# Designing a minibinder for a transposase IS200-like domain-containing protein

Target sequence: MNSQTSKVYLFIHVITCVKNKEPLLTKPVRTVLFAHIKKHATENGINVLSVNGTDDHMHIVVQMMPTQNLAQIMKSIRTDSSAWINDGNFIKSHFEWEEGFAALSVSPSGIKQVLDYLEKQEEHHKTKTLESELEVFQKIQI

Starting binder, 94 residues: SQEEEDFEALVEMAVLVLGQKPLSSAERRRYARALRRMARRAARGEDDDELTPEEIEAIIEILEMIVAKVAGYTERLYRLARRAIRRHRRLLAQ

Co-folded model of the target and the binder:
Amino acid sequence: MNSQTSKVYLFIHVITCVKNKEPLLTKPVRTVLFAHIKKHATENGINVLSVNGTDDHMHIVVQMMPTQNLAQIMKSIRTDSSAWINDGNFIKSHFEWEEGFAALSVSPSGIKQVLDYLEKQEEHHKTKTLESELEVFQKIQI
Amino acid sequence: SQEEEDFEALVEMAVLVLGQKPLSSAERRRYARALRRMARRAARGEDDDELTPEEIEAIIEILEMIVAKVAGYTERLYRLARRAIRRHRRLLAQ
Repeated sequence: MNSQTSKVYLFIHVITCVKNKEPLLTKPVRTVLFAHIKKHATENGINVLSVNGTDDHMHIVVQMMPTQNLAQIMKSIRTDSSAWINDGNFIKSHFEWEEGFAALSVSPSGIKQVLDYLEKQEEHHKTKTLESELEVFQKIQI
Repeated sequence: SQEEEDFEALVEMAVLVLGQKPLSSAERRRYARALRRMARRAARGEDDDELTPEEIEAIIEILEMIVAKVAGYTERLYRLARRAIRRHRRLLAQ
């Protein structure tokens, strides 16, 4: 049967970096790229709750259906977004995502806090670096 | 508001397209003034009544660069820029 009878709350917070951590995602680039990512995700049945980032990395929060594969979701988003932004010549150099991504599950009780944090990402970009954000996620132990 | 967000998006794209264009010193000064007027109007709009015809013409030129840049890539910005061009052409005709 379909997944509509199951109540699944799988939230994944993903971080993916620009190749070599180059600061290519300037604000106007982020504006068009993140809008495209949301559109692409919707067209492919991917429930993206948030897309935000800084000049050198992107945060994306997805709610996964039990039938979805995270690696395939991220390949779809990353392959399409890099091809799209390069085709439009929004960046003078060739844009690529760095190999790999970081992903952490988010509890249902924690999802609002994560979404609120990401909404304010622009206000905090001056005071945070990619390393500090990854360290927070790397400190999680089970 | 949506209208404030729309103006901010156009200002952001203006910065991008101007940064990609080789400009003479005179062009740089002319577009820099126009960009400052666009940015102030996006923030609060307090300078709208004082646009000169030269500033309006420069703003229209920037908006046309945005149209050319985003055509086929983002329908929302394409329509916003075209609407802004129509508004500024009306101002220029007065």

The starting binder lies across two patches of the target. One is a helical stretch carrying K27, P28 and V32, and the other runs from W84, D87 and G88 at the end of a helix into the loop residues N89 and F90. The binder meets them with helix 1, K69 of helix 3, and the loop holding Y73 and T74.

All structures and effects described here come from computational prediction and may not reflect real binding. Each step makes one substitution in the working design, the best binder so far, and is compared with it.

## Helix 1 near the target's P28

Step 1 changes A to G at position 14, a helix 1 residue with no lasting contact with the target. Checked in silico, this looks like a large downgrade, and it is dropped. The variant has no reliable bound pose. Glycine favors helices much less than alanine does, so it may unsettle the helix that presents several contact residues.

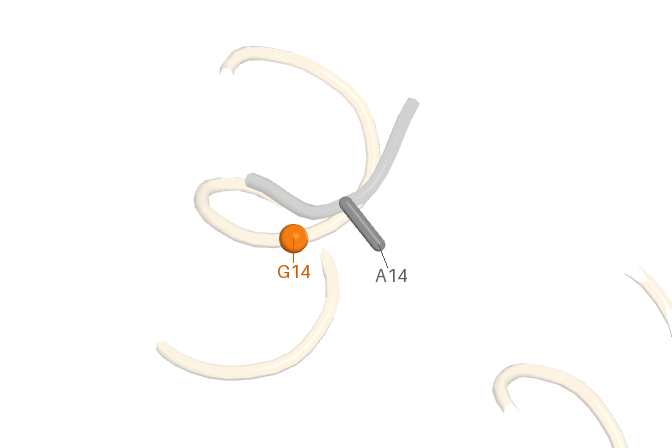
A to G at binder position 14, with no target residue near enough to draw; close-ups show the old side chain in gray, the new one in orange and target residues in blue. Throughout, dashed lines are the polar contacts of just the one model drawn; the description keeps to bonds found in a majority of the models.

Step 2 changes L to W at position 16, where the leucine rests against the target's P28. Under this substitution, predicted affinity falls sharply, and leucine stays. Again the model cannot place the binder with confidence. A plausible reading is that the space beside P28 suits a medium aliphatic side chain but cannot take a rigid indole ring.

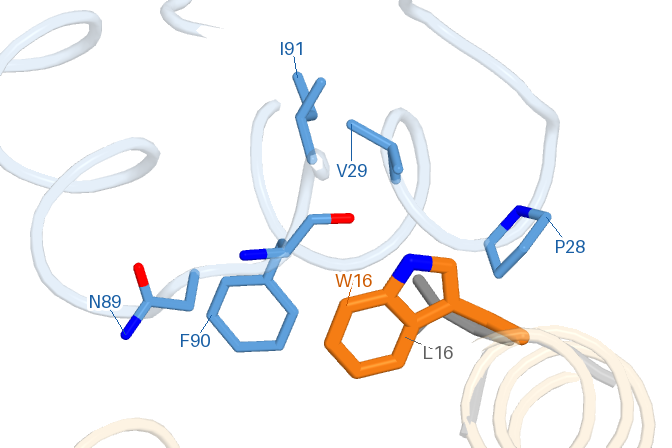
L to W at binder position 16, overlaid on the earlier pose, with target P28, V29, N89, F90 and I91.

## Helix 4 and the rim of the site

Step 3 changes R to W at position 76 in helix 4, where the arginine makes no steady contact. In the prediction, the variant outperforms the working design by a wide margin and takes its place. W76 lies against the target's A35, H36 and K39, and the binder shifts its pose. Binder E5 and D6 form salt bridges with target K38 and K39, and binder E12 reaches T31. In exchange, E12 gives up its packing on K27, and two hydrogen bonds go: binder K69 to the N89 backbone and binder Y73 to D87.

The broad indole probably buries surface on the alanine, the histidine ring and the lysine's hydrocarbon stem. Removing a positive charge near target lysines may help too.

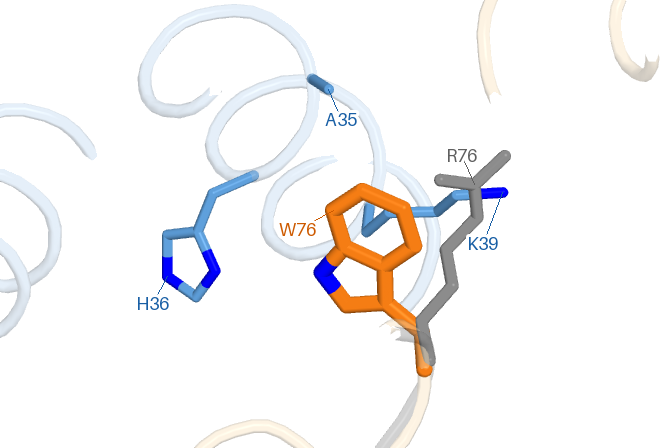
R to W at binder position 76, with the earlier binder overlaid on the variant's pose, beside target A35, H36 and K39.

Step 4 changes R to F at position 44, a helix 2 residue that does not engage the target. The expected effect on binding is to weaken it greatly, so arginine is kept. F44 finds no partner either. Elsewhere, binder L23 picks up target F137, and binder Y73 loses a hydrogen bond to W84. These changes do not readily explain so large a drop.

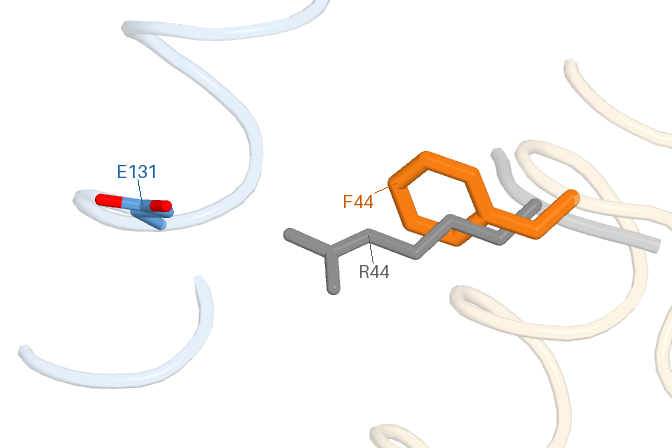
R to F at binder position 44, with target E131.

Step 5 changes D to N at position 6 in helix 1, where the aspartate forms a salt bridge with target K39. The modelled result looks like a downgrade and is not kept. N6 only grazes K39, while binder T74 gains packing on W84 and Y73 loses its hydrogen bond to that residue. Asparagine has nearly the shape of aspartate without the charge, so weaker attraction to the lysine is the likely cost.

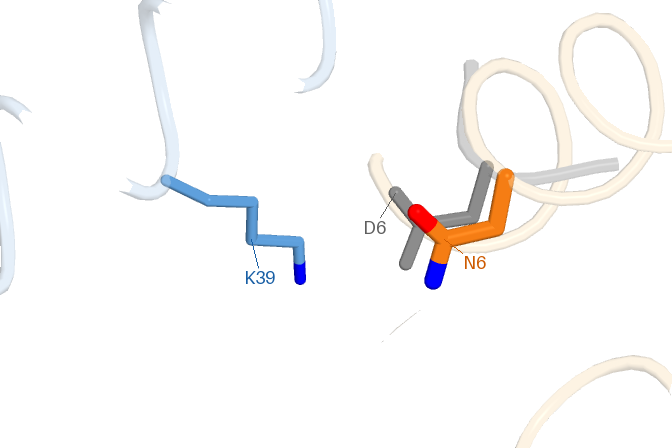
D to N at binder position 6, with target K39.

Step 6 changes R to F at position 36, another helix 2 residue without a stable target contact. With this substitution, computed affinity moves downward, and the working design stands. F36 gains no contact, and the hydrogen bond from binder Y73 to W84 again disappears. The cause is unclear, though a hydrophobic ring with nothing to cover may be a poor trade for a soluble arginine.

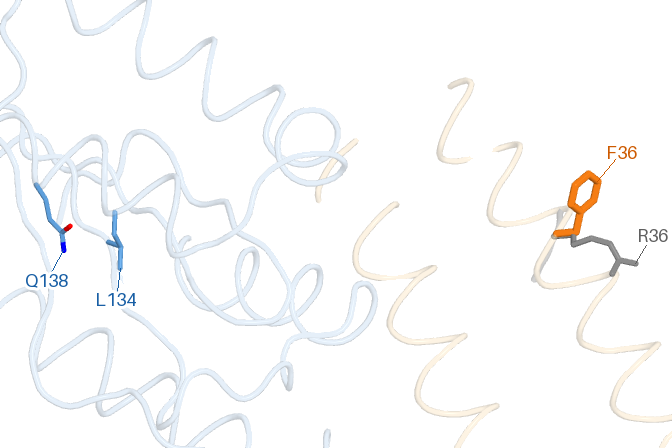
R to F at binder position 36, with target L134 and Q138.

Step 7 changes R to K at position 28 of the binder, also in helix 2 and not in steady contact. The variant is predicted to roughly match the working design, which keeps its arginine. The lysine makes no contact either. Exchanging one long, positive side chain for another outside the interface probably changes little that matters.

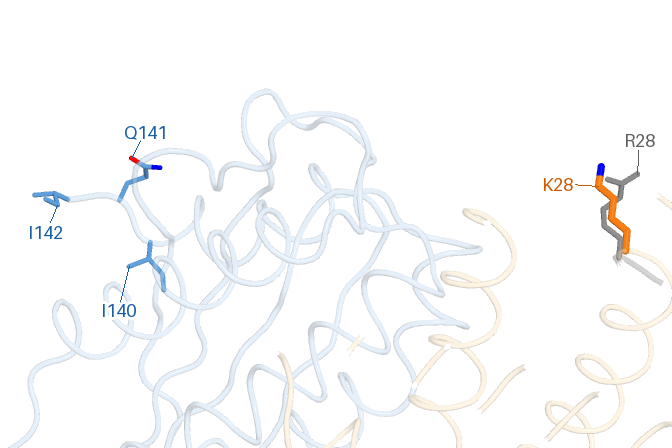
R to K at binder position 28, with target I140, Q141 and I142.

Step 8 changes Q to Y at position 2, at the start of helix 1, where the glutamine brushes target K39. The predicted effect is weaker binding, and the substitution is discarded. Y2 does not hold even that light contact. A flexible polar side chain may suit this edge better than a ring, although so faint a contact is thin evidence.

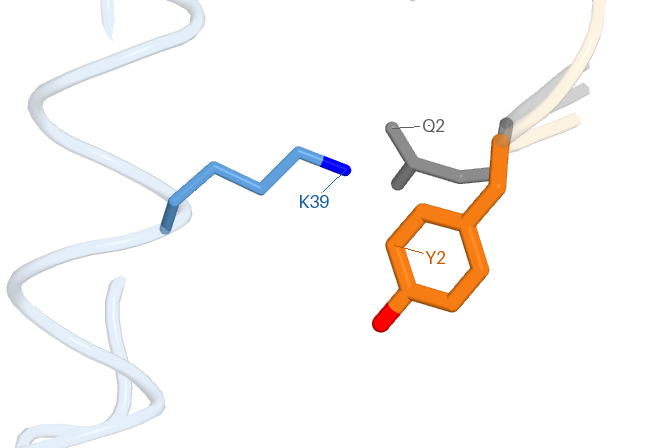
Q to Y at binder position 2, with target K39.

Step 9 changes A to S at position 39 in the binder's helix 2, which has no regular partner on the target. Checked computationally, it looks like a downgrade, so alanine remains. The serine also stays out of contact, and the only addition is binder T74 packing on W84. The contacts do not account for the loss, but serine's lower helix propensity could contribute.

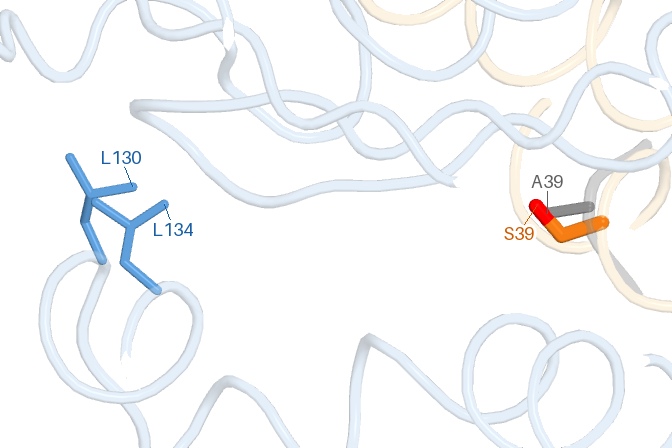
A to S at binder position 39, with target L130 and L134.

## The binder's loop and the face of helix 1

Step 10 changes Y to F at position 73. This loop tyrosine packs against target W84, D87, G88 and F90, and it hydrogen bonds to W84 and to the backbone at W84 and G88. Under this substitution, predicted affinity moves upward, and the variant becomes the working design. F73 keeps all four packing partners without the hydrogen bonds, while binder L16 loses a contact with F90.

The ring seems to be what this patch needs. A partly buried hydroxyl must give up its water, and its hydrogen bonds here may not repay that cost. This also cautions against blaming the earlier declines on Y73's lost bond to W84.

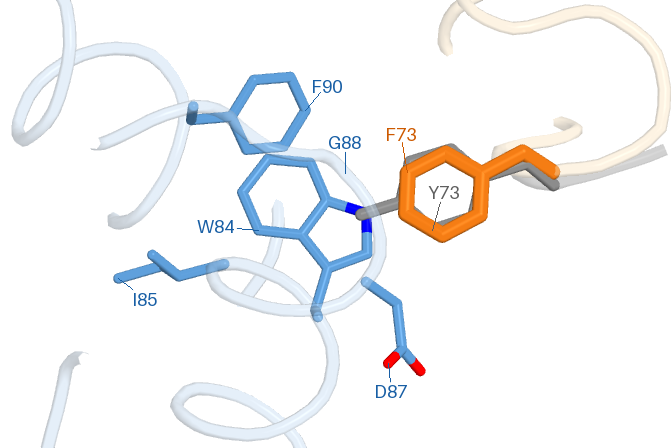
Y to F at binder position 73, with target W84, I85, D87, G88 and F90.

Step 11 changes A to V at position 9 in helix 1, where the alanine lightly touches target T31, V32 and A35. The variant outperforms the working design in the model and is carried forward. V9 touches the same residues just as lightly, and the salt bridge from binder D6 to K39 is lost. Valine may fill this mostly nonpolar gap a little better, though the contacts do not show it. The salt bridge appears dispensable in this setting, despite the result of step 5.

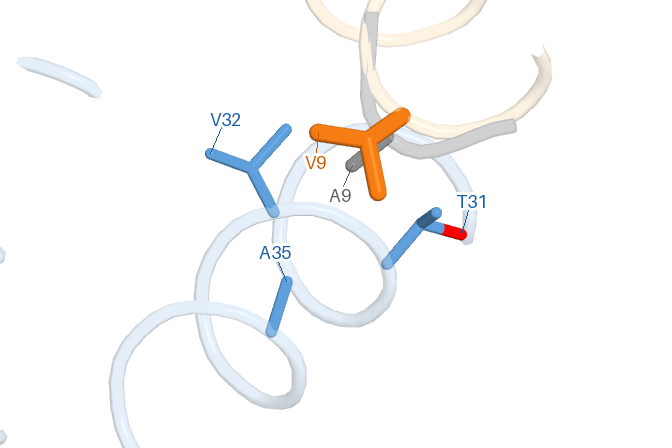
A to V at binder position 9, with target T31, V32 and A35.

Step 12 changes V to S at position 15, where the valine sits against target P28. This is expected to leave binding about as it is, and valine is retained. S15 makes only marginal contact with the proline, which suggests that packing from this position contributes little.

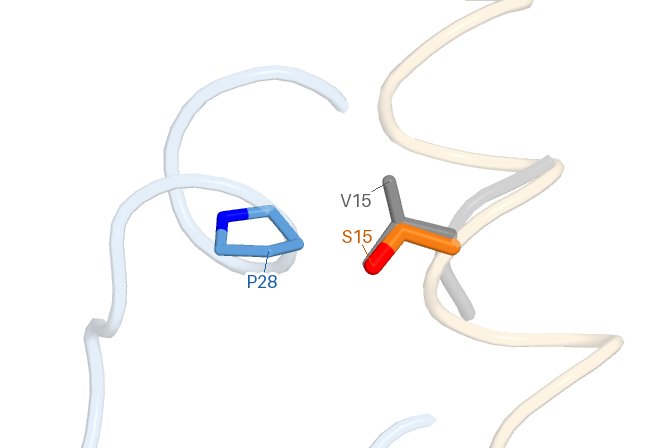
V to S at binder position 15, with target P28.

Step 13 changes E to Q at position 12, where the glutamate lies along target K27, P28 and T31. In silico, this looks like a wash, and the working design is unchanged. Q12 packs on the same three residues. The negative charge therefore seems unimportant, even next to a lysine.

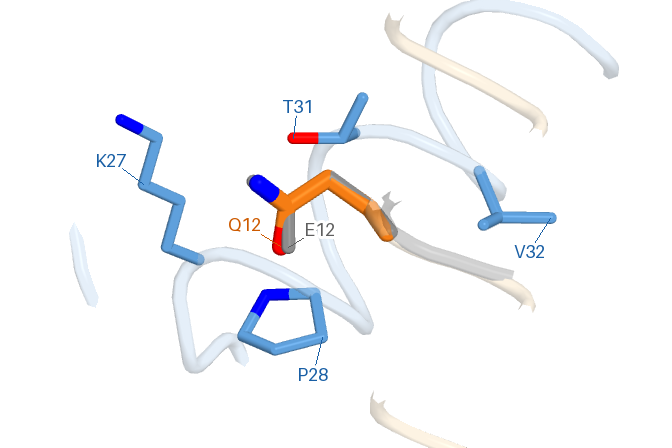
E to Q at binder position 12, with target K27, P28, T31 and V32.

Step 14 changes F to Y at position 73, where the ring contacts target W84, D87, G88 and F90, now with V9 also present. With this substitution, modelled affinity drops, so phenylalanine stays. The tyrosine keeps the packing and regains hydrogen bonds to the W84 and G88 backbone. Together with step 10, this suggests that the hydroxyl costs more than its bonds return.

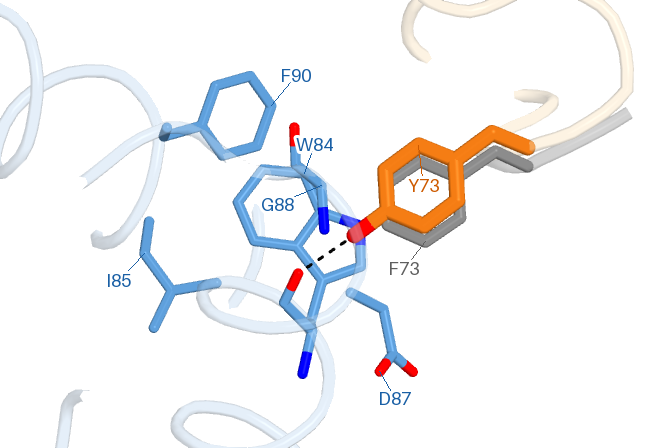
F to Y at binder position 73, with target W84, I85, D87, G88 and F90.

Step 15 changes E to A at position 12, shortening the side chain that meets target K27, P28 and T31. The variant is predicted to be about level with the working design, and glutamate is kept. A12 still reaches P28 and T31 but not K27. Since glutamate, glutamine and alanine fare alike, any useful contact probably comes from the part of the residue nearest the backbone.

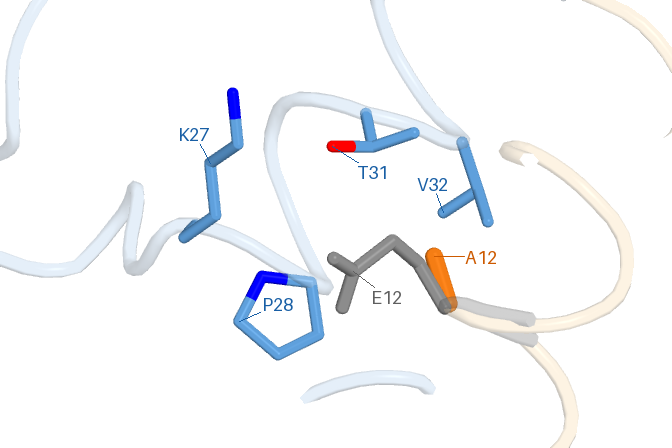
E to A at binder position 12, with target K27, P28, T31 and V32.

## Helix 4 against the target's H36

Step 16 changes W to Y at position 76, where the indole covers target A35, H36 and K39. The computed effect is to weaken binding greatly, and tryptophan stays. Y76 holds only K39, the pose shifts, and binder T74 loses a hydrogen bond to W84. Binder E8 and R28 now meet target K126 and I140, while binder E12 comes close to the like-charged E133. With arginine and tyrosine both far behind, the patch seems to need the breadth of tryptophan, and not just any aromatic ring.

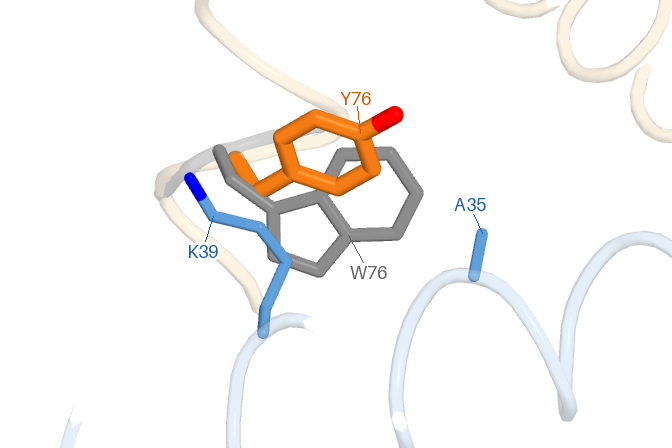
W to Y at binder position 76, with the earlier binder overlaid on the variant's pose, beside target A35 and K39.

## The resulting interface

The best design overall is the one from step 11, carrying V9, F73 and W76. It is predicted to bind far better than the starting binder, and its interface is modelled with confidence.

Final sequence: SQEEEDFEVLVEMAVLVLGQKPLSSAERRRYARALRRMARRAARGEDDDELTPEEIEAIIEILEMIVAKVAGFTEWLYRLARRAIRRHRRLLAQ

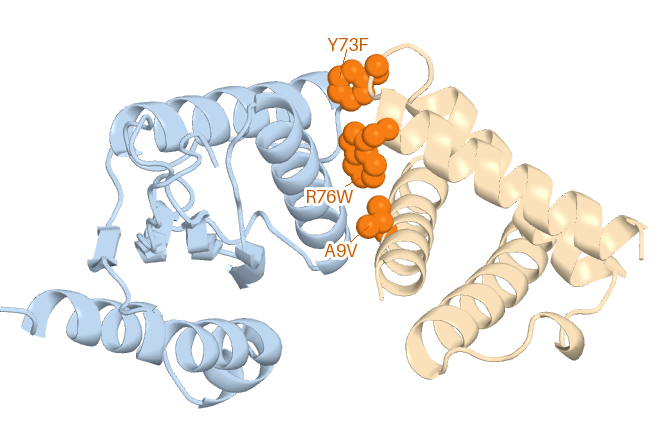
The whole final complex, with the target in pale blue, the binder in pale orange and the side chains that differ from the start as orange spheres.

The predictions favor two aromatic anchors on the binder: tryptophan at position 76 across target A35, H36 and K39, and phenylalanine at position 73 against W84, D87, G88 and F90. On helix 1, they favor valine over alanine at position 9, and leucine over tryptophan at position 16, beside P28 and V29. Positions 12 and 15 tolerate the smaller or polar replacements tried.

Other binder residues support the modelled interface but are untested. M13 packs on V32 and F90, Q20 hydrogen bonds to the N89 backbone, K69 bonds to the G88 backbone and rests on F90, and T74 both packs on and bonds to W84.

The predictions disfavor tyrosine at either anchor, glycine at position 14, serine at 39, asparagine in place of D6, and aromatic rings at binder positions 2, 36 and 44, where they find no partner. Overall, they favor well-fitted nonpolar surface on this target over additional hydrogen bonds.